# Minibinder against a putative pterin-4-alpha-carbinolamine dehydratase

The target is a putative pterin-4-alpha-carbinolamine dehydratase from Microlunatus, and the sequence shown may be one domain of it. The binder is an 84-residue minibinder.

Target sequence: MTRLTAAEIATGLEDLPNWTLSDDQTSISTSFELADFVAALDLVNQIGHEAEQRNHHPDIDIRWNTVTLVLSTHSAGGLTHKDLELARQINELMGLEEE

Starting binder sequence: RRYRQLPAEVRRLSDDTFEVTLFLPANGPVRILVNAARLRPGEQVAVIRDVRLRDGSTLRGMILSIDAKTGEVSARVFRLRPRQ

This is the structural model for those sequences.
Amino acid sequence: MTRLTAAEIATGLEDLPNWTLSDDQTSISTSFELADFVAALDLVNQIGHEAEQRNHHPDIDIRWNTVTLVLSTHSAGGLTHKDLELARQINELMGLEEE
Amino acid sequence: RRYRQLPAEVRRLSDDTFEVTLFLPANGPVRILVNAARLRPGEQVAVIRDVRLRDGSTLRGMILSIDAKTGEVSARVFRLRPRQ
């Protein structure tokens, strides 16, 4: 599993406008505000299924109707394609990316 | 590529409530209320709301951002085509 270069990260984030790169460039994060708490839990469950399928898991924080996600590949010491791919799928689940 | 920005205006109504107004020629102004009490300067949040427009399309999301220097709130609003 190969850590992404700064150029690869920048290119990958072009399609992820709601995701923010950490200052040390080792993680990306986003927050979603849903209509209510049940919607937030539903999002978390959908993300959980995707994460298990990919064997790659975000840090998840739930505060009422707001879900914050952090993606990183600890074994690589930073970001890999797995992080970008899961971020794209999460955006797709939320309808923020459409063909 | 799929993210199409729409013209919008943001007004702060209270410490934690914002009104986003979309100016859509075919639909007229559309107002969306957002509770973002925890949003701080330099932060952003993806607000997920399903708003059905008169033309049959749906707005689903917006990214609210607060300028780190001025504290001004801006919005990038994305329009989705109907899936059917």

Every structure, contact and ranking on this page comes from computation; nothing here has been measured in a laboratory.

## The site

The target offers three kinds of surface. One is a strand, Ser31 to Glu33, whose backbone can pair with a binder strand. Around it lie greasy side chains: target Phe32, Leu34, Met94 and Leu96, with Pro17 nearby. The third is acidic: target Glu92, Glu97, Glu98 and Glu99 near the C-terminus, plus Asp15, Asp23 and Glu33.

In the starting model, binder strand 4 (residues 44 to 49) lies along the target strand. Binder Ala46 and Ile48 form backbone-to-backbone H-bonds there, and Arg49 makes a salt bridge with target Glu33. Binder Tyr3, Ile63, Phe78 and Leu80 cover the Pro17 and Leu96 region.

Each round below is compared with the running best, meaning the top-ranked design up to that point.

## 1. Tyr3Asp + Val34Ile + Ala46Pro + Ile48Arg

Binder Tyr3, in the N-terminal loop, packs against target Pro17, Leu96 and Glu97, and its side chain H-bonds to the backbone of Leu96. Val34, on strand 3, only grazes target Glu33. On strand 4, Ala46 shares backbone H-bonds with target Ser31 and Glu33 and rests on Phe32. Ile48 pairs with the backbone of Glu33 and sits among target Phe32, Leu34, Met94 and Leu96.

The combined variant ranks worse in silico, so the starting design remains the running best. The model gives no trustworthy placement, and the new contacts cannot be read. A likely contributor is Arg48, which puts a charge where the target is greasy, but the four mutations are not separated.

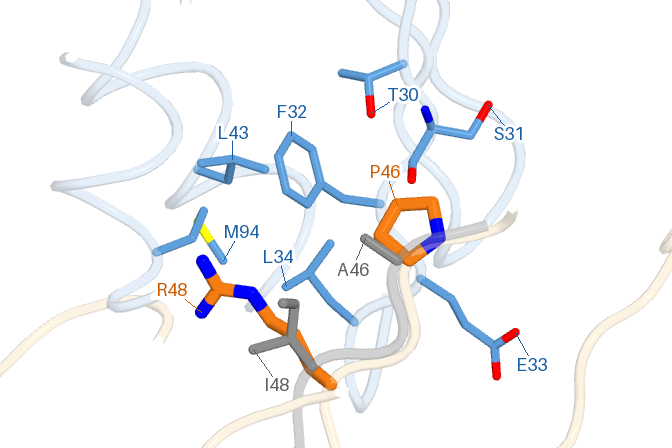
Close-up of Ile48Arg and Ala46Pro laid onto the earlier pose, with the old side chains gray, the new ones orange and target residues including Phe32, Glu33, Leu34 and Met94 blue. Throughout, dashed lines are the polar contacts of just the one model drawn; the description keeps to bonds found in a majority of the models.

## 2. Arg2Glu + Tyr3Phe + Ala46Phe + Arg76Lys

Binder Arg2 lightly touches target Glu98 and Glu99. Tyr3 and Ala46 have the roles described in Round 1, and Arg76, on strand 6, brushes target Pro17.

This variant performs about level with the running best in silico, and the starting design is kept. Phe3 keeps all of Tyr3's packing but loses the H-bond. Phe46 keeps both backbone H-bonds and adds packing on target Leu96. Glu2 now sits near target Glu99, a like charge, and Lys76 has no lasting contact. The level result may reflect small gains and losses cancelling out, though the mutations cannot be scored one by one.

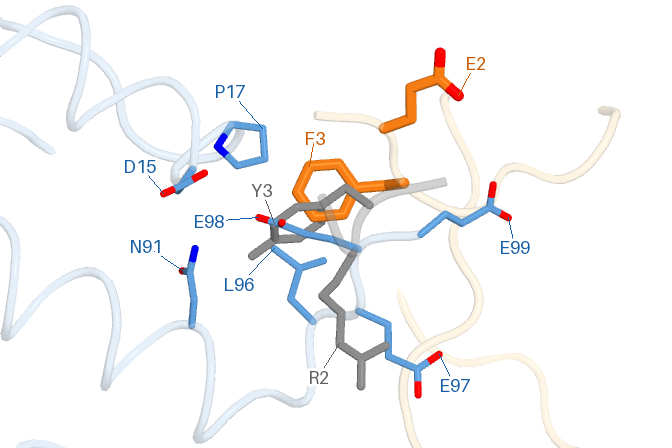
Close-up of Tyr3Phe and Arg2Glu, with target residues including Pro17, Leu96, Glu97 and Glu99.

## 3. Tyr3Leu + Ala46Pro + Arg60Lys + Arg76Leu

The contacts of Tyr3, Ala46 and Arg76 are as before. The new position is binder Arg60, on strand 5, whose side chain H-bonds to the backbone of target Met94 and packs on that residue.

The variant underperforms the running best in silico, and the starting design stays in place. Again the predicted pose is too uncertain to show what the new side chains do. Proline can make fewer backbone H-bonds than other residues, so Pro46 is a plausible weak point in a paired strand, but it is not tested alone.

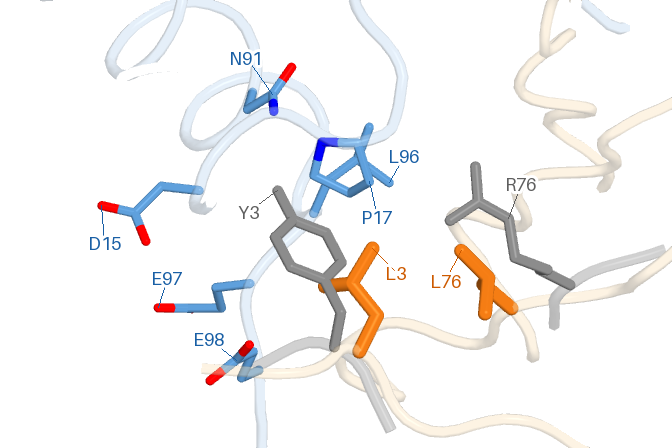
Close-up of Tyr3Leu and Arg76Leu, with target residues including Pro17, Leu96 and Glu97.

## 4. Leu22Ala + Val45Ile + Val47Ile + Thr70Ser

Binder Leu22 and Thr70 have no steady contact with the target. On strand 4, Val45 packs on target Ser31, while Val47 just reaches Glu33.

The variant ranks better in silico and becomes the running best, so all four mutations are carried forward. Ile45 keeps its place on target Ser31, Ile47 now packs properly on Glu33, and the unchanged Arg1 gains packing on Glu99. The extra bulk of isoleucine may improve the fit along the strand, but Leu22Ala and Thr70Ser could also contribute.

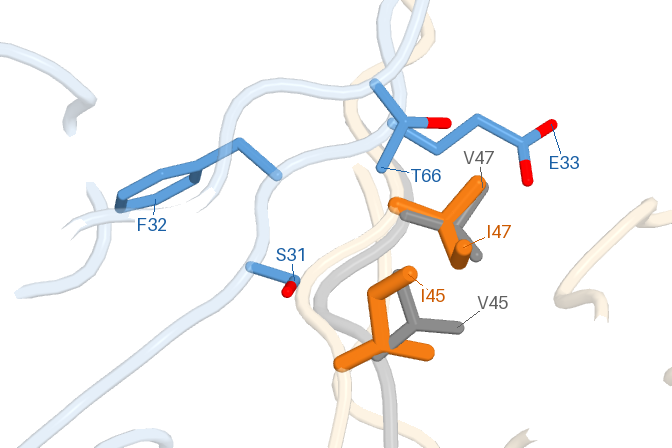
Close-up of Val45Ile and Val47Ile, with target residues Ser31, Phe32, Glu33 and Thr66.

## 5. Ile48Phe

This is a single mutation. Binder Ile48 still packs on target Phe32, Leu34, Met94 and Leu96 and pairs with the backbone of Glu33.

Phe48 ranks far worse in silico, and the Round 4 design remains the running best. No reliable pose emerges. Phenylalanine is greasy too, so polarity is not the issue here; its larger ring may simply not fit where isoleucine does.

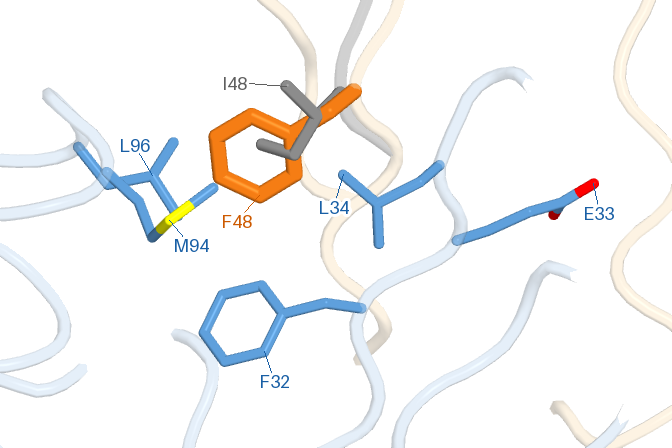
Close-up of Ile48Phe, with target residues Phe32, Glu33, Leu34, Met94 and Leu96.

## 6. Arg1Leu + Gln5Ala + Arg49Phe + Arg60Asp

Binder Arg1 packs on target Glu99 and H-bonds to it through its own backbone. Gln5 skims Glu98. Arg49 makes a salt bridge with target Glu33 and a side-chain H-bond to that residue's backbone, and Arg60 holds on to Met94 as before.

In silico, the set falls far behind the running best, which is unchanged. The model cannot place this variant with confidence. Three positive charges disappear and one negative charge arrives, a poor match for an acidic site; which loss matters most is unknown.

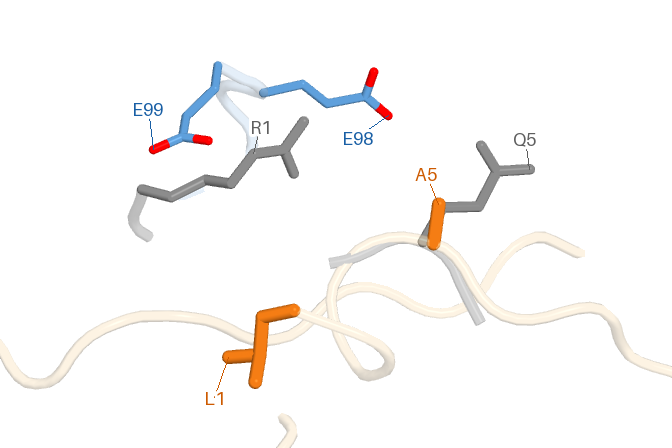
Close-up of Arg1Leu and Gln5Ala laid onto the earlier pose, with target residues Glu98 and Glu99.

## 7. Pro25Glu + Asn35Glu

Binder Pro25, in a loop, does not touch the target. Asn35, on strand 3, makes an H-bond to target Glu33 through its own backbone.

The pair ranks far better in silico and becomes the running best, with both mutations retained. Glu25 still makes no contact, and Glu35 merely grazes target Glu33. The whole pose shifts, however. Arg2 now pairs backbone to backbone with target Glu99 and packs on it, and the Tyr3 side chain H-bonds to the backbone of Asp15. In exchange, Arg1 leaves Glu99, Arg49 drops its H-bond to the Glu33 backbone, and Ile63 leaves Pro17. The direct contacts of the two new residues do not explain the size of the gain.

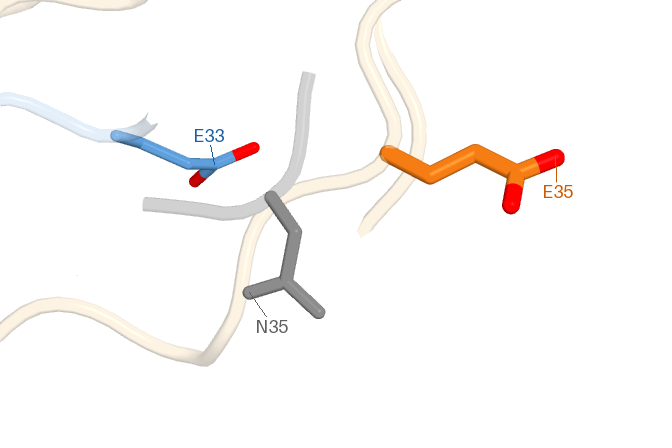
Close-up of Asn35Glu, with target residue Glu33.

## 8. Arg2Met + Arg81Lys

Binder Arg2 has its new backbone pairing and packing with target Glu99. Arg81, near the binder's C-terminus, is busier: its side chain makes a salt bridge with target Glu92 and H-bonds to the backbones of Glu92 and Leu96, while its backbone pairs with Gly95. It also packs on Gly95 and Glu97.

The double mutant ranks far worse in silico, leaving the Round 7 design as the running best. Neither Met2 nor Lys81 keeps a steady contact, and the unchanged Arg4 loses its salt bridge with target Glu97. Lysine is still positive, so charge alone seems not to replace what Arg81 does, though Arg2Met may share the blame.

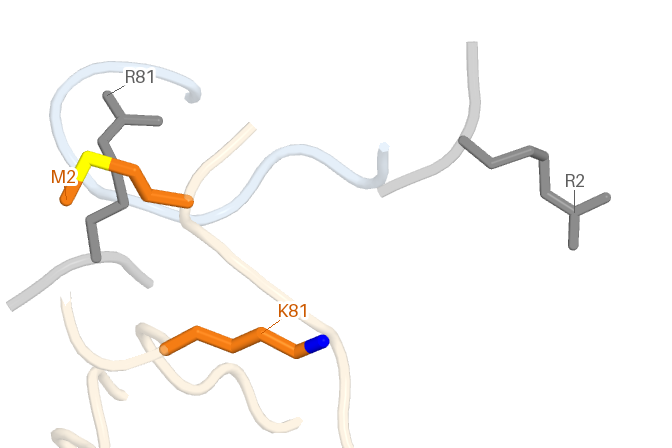
Close-up of Arg81Lys and Arg2Met, with the old binder laid onto the new pose and no target residue near enough to be drawn.

## 9. Arg60Gln + Arg76Lys + Arg79Gln + Arg81Gln

Binder Arg60 H-bonds to the backbone of target Met94, and Arg76 brushes Pro17. Arg79, on strand 6, pairs backbone to backbone with target Glu97. Arg81 has the network described in Round 8.

This set ranks far worse in silico, and the running best does not change. There is no dependable pose to inspect. Glutamine is polar but uncharged, so three positive charges are lost facing an acidic surface, a reasonable though unisolated cause.

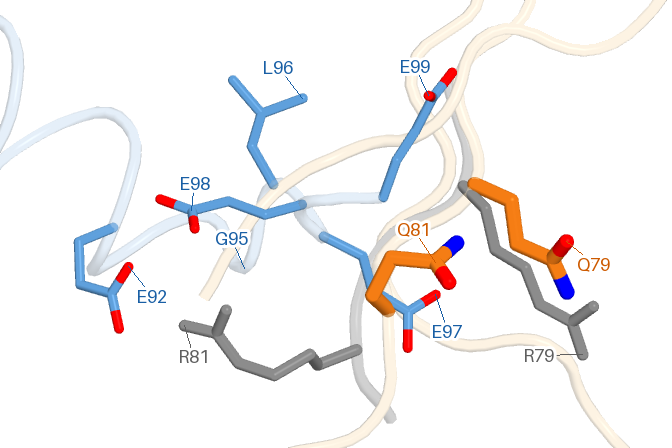
Close-up of Arg81Gln and Arg79Gln laid onto the earlier pose, with target residues including Glu92, Gly95, Leu96 and Glu97.

## 10. Arg1Lys + Tyr3Met + Ile48Phe + Leu64Phe

Binder Arg1 now makes salt bridges with target Asp15 and Glu98 and packs on both. Tyr3 packs on Asp15, Pro17, Leu96 and Glu98 and keeps its H-bond to the Asp15 backbone. Ile48 sits on target Phe32, Leu34 and Met94 and pairs with Glu33, while Leu64, on strand 5, packs on Pro17 and Asn18.

The variant trails the running best by a wide margin in silico, and the Round 7 design is kept. Its placement is too uncertain to interpret. Phe48 may account for much of this, since it ranks far worse alone in Round 5, but that test used an earlier design.

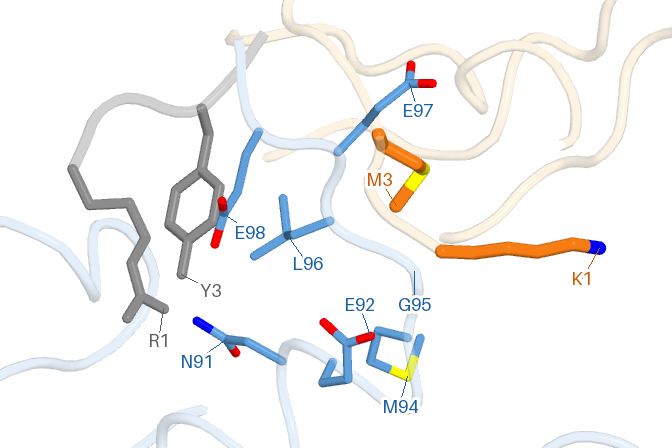
Close-up of Tyr3Met and Arg1Lys laid onto the earlier pose, with target residues including Glu92, Leu96, Glu97 and Glu98.

## 11. Glu35Gln

Binder Glu35 is the residue introduced in Round 7, and it only grazes target Glu33.

The single mutant ranks far worse in silico, so Glu35 stays in the running best. Gln35 grazes Glu33 just as before, but the pose shifts. Arg2 loses its backbone pairing with target Glu99, and Tyr3 trades its Asp15 H-bond and Pro17 packing for contact with Gly95. Gln44 gains packing on Asn18, and Arg49 regains its H-bond to the Glu33 backbone. The local contact does not explain the drop.

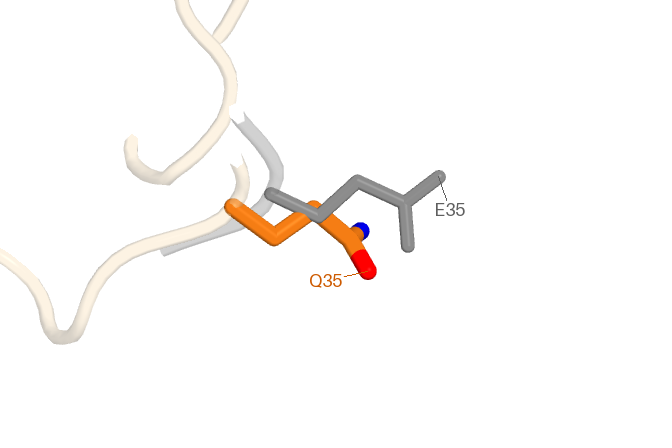
Close-up of Glu35Gln, with no target residue near enough to be drawn.

## 12. Leu6Glu + Ile47Val

Binder Leu6 has no steady target contact, and Ile47 packs on target Glu33.

In silico, this pair ranks far worse than the running best, which is unchanged. Glu6 remains free of the target, and Val47 slips back to a light touch on Glu33. The pose shifts much as in Round 11: Arg2 loses its pairing with Glu99, and Tyr3 moves from Asp15 and Pro17 to Gly95. Gln44 and Ile63 pick up packing on Asn18. Valine's smaller side chain explains the weaker contact at Glu33, but not necessarily the whole shift.

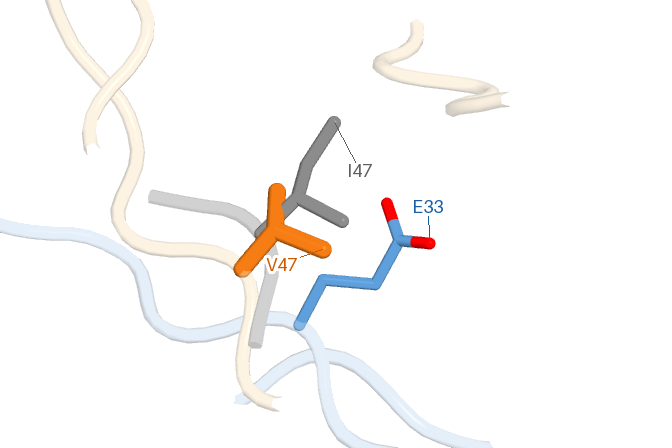
Close-up of Ile47Val, with target residue Glu33.

## 13. Pro29Glu + Ile45Thr

Binder Pro29 lies away from the target. Ile45 packs on target Ser31 and Glu33.

The double mutant underperforms by a large margin in silico, and the running best stands. Glu29 makes no contact, while Thr45 barely reaches Ser31. Met62 leaves target Asn18 and Leu96, and Leu64 leaves Pro17; Ile63 gains Asn18. Threonine is smaller and more polar than isoleucine, which fits the lost packing, although Pro29Glu is not ruled out.

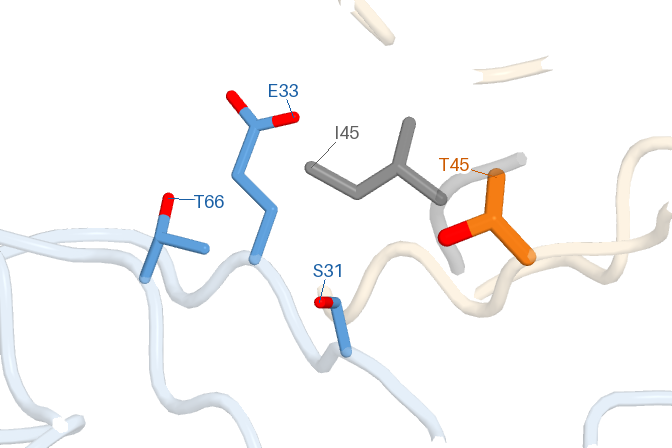
Close-up of Ile45Thr, with target residues Ser31, Glu33 and Thr66.

## 14. Ser65Ala

Binder Ser65, on strand 5, makes no steady contact with the target.

Ala65 ranks better in silico, and the mutation joins the running best. It makes no contact either, and the only listed change is that Arg2 loses its packing on target Glu99. The interface contacts therefore do not explain the improvement.

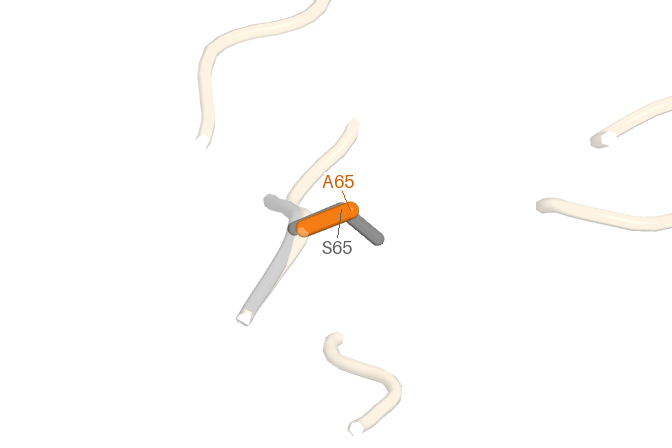
Close-up of Ser65Ala, with no target residue near enough to be drawn.

## 15. Phe18Met + Val30Lys + Glu35Gln + Ala36Arg

None of these four binder residues has a steady target contact in the running best, including Glu35, which no longer reaches Glu33.

The set outperforms the running best in silico and replaces it, with all four mutations kept. The new side chains stay clear of the target, but the unchanged Lys69 gains a salt bridge with target Asp23. Added positive charge at positions 30 and 36 may suit an acidic target even without contact. Gln35 is accepted here despite Round 11, so its effect appears to depend on its surroundings.

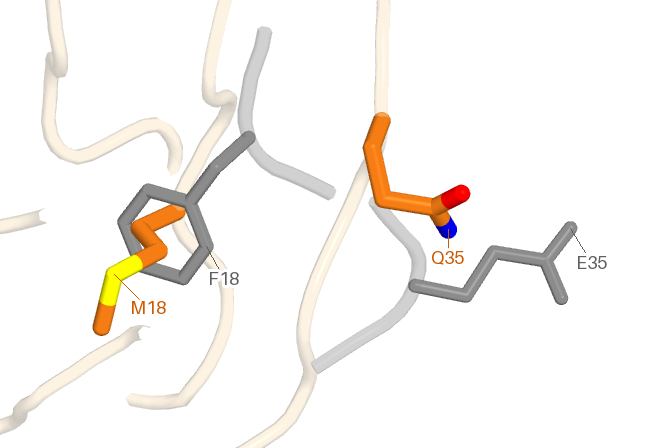
Close-up of Glu35Gln and Phe18Met, with the old binder laid onto the new pose and no target residue near enough to be drawn.

## 16. Arg1Lys + Ala46Ile

Binder Arg1 packs on target Asp15 and makes a salt bridge with Glu98. Ala46 has its two backbone H-bonds, to Ser31 and Glu33, and rests on Phe32.

The pair ranks far worse in silico, so the Round 15 design remains the running best. Lys1 finds no steady contact. Ile46 packs on target Asn18 and Phe32 but keeps only the backbone pairing with Glu33. Gln44 loses its H-bond to the Asn18 backbone, and Ile45 comes off Ser31 and Glu33. Bulk at position 46 is not a full explanation, because the larger Phe46 keeps both H-bonds in Round 2.

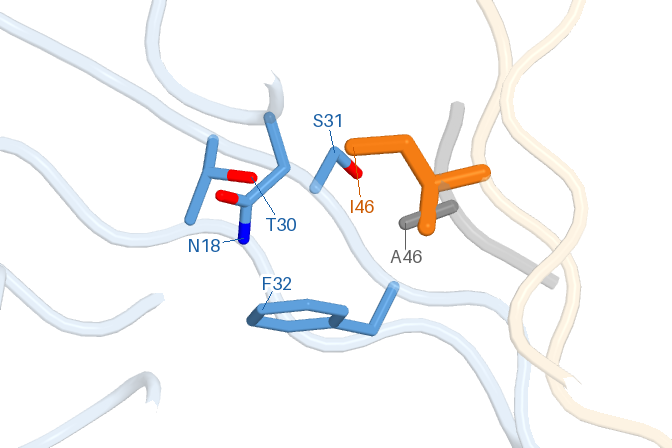
Close-up of Ala46Ile, with target residues Asn18, Thr30, Ser31 and Phe32.

## The overall best

The Round 15 design finishes on top. It ranks far better than the starting design in silico, and its interface is predicted with confidence.

Final binder sequence: RRYRQLPAEVRRLSDDTMEVTAFLEANGPKRILVQRARLRPGEQIAIIRDVRLRDGSTLRGMILAIDAKSGEVSARVFRLRPRQ

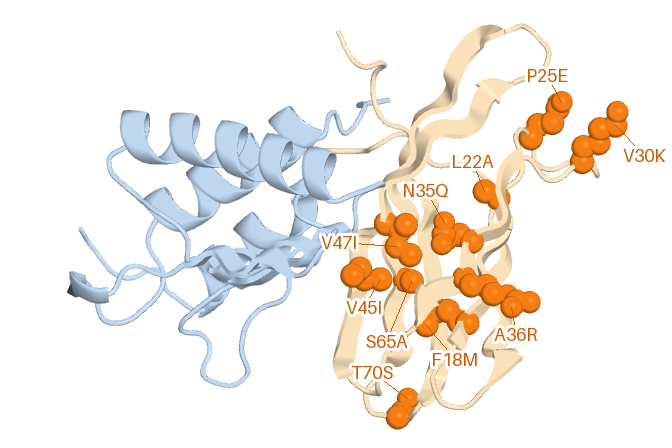
The whole final complex, with the target pale blue, the binder pale orange and the side chains that differ from the start shown as orange spheres.

## What this target wants from a binder

The predictions favor a binder strand paired with target Ser31 to Glu33. Ile48 is the clearest requirement: Phe48 fails alone, and Arg48 appears in a losing set. Position 46 does well with small Ala; Phe46 is tolerated in one set, while Pro46 and Ile46 appear only in losing ones. Isoleucine at 45 and 47 is favored over smaller residues, though always alongside other changes.

Next to the acidic surface, the predictions favor arginine at positions 1, 2, 4, 49, 79 and 81. Lysine at 1 or 81 occurs only in losing sets, so it is not a proven substitute. Position 2 is less certain, since Glu2 is tolerated early on. Lys69 adds a useful partner for target Asp23.

An aromatic residue suits position 3, against target Pro17 and Leu96. Phe3 holds level early, before Tyr3 gains its H-bond to Asp15, whereas Asp, Leu and Met occur in losing sets. Greasy residues at 62, 64, 78 and 80 complete this patch.

What to avoid, on these predictions, is charge or a large ring at 48, proline in the paired strand, and the removal of several arginines at once. Residues away from the interface matter too: Ala65 helps alone, and position 35 changes its effect with context, so contacts by themselves are an incomplete guide.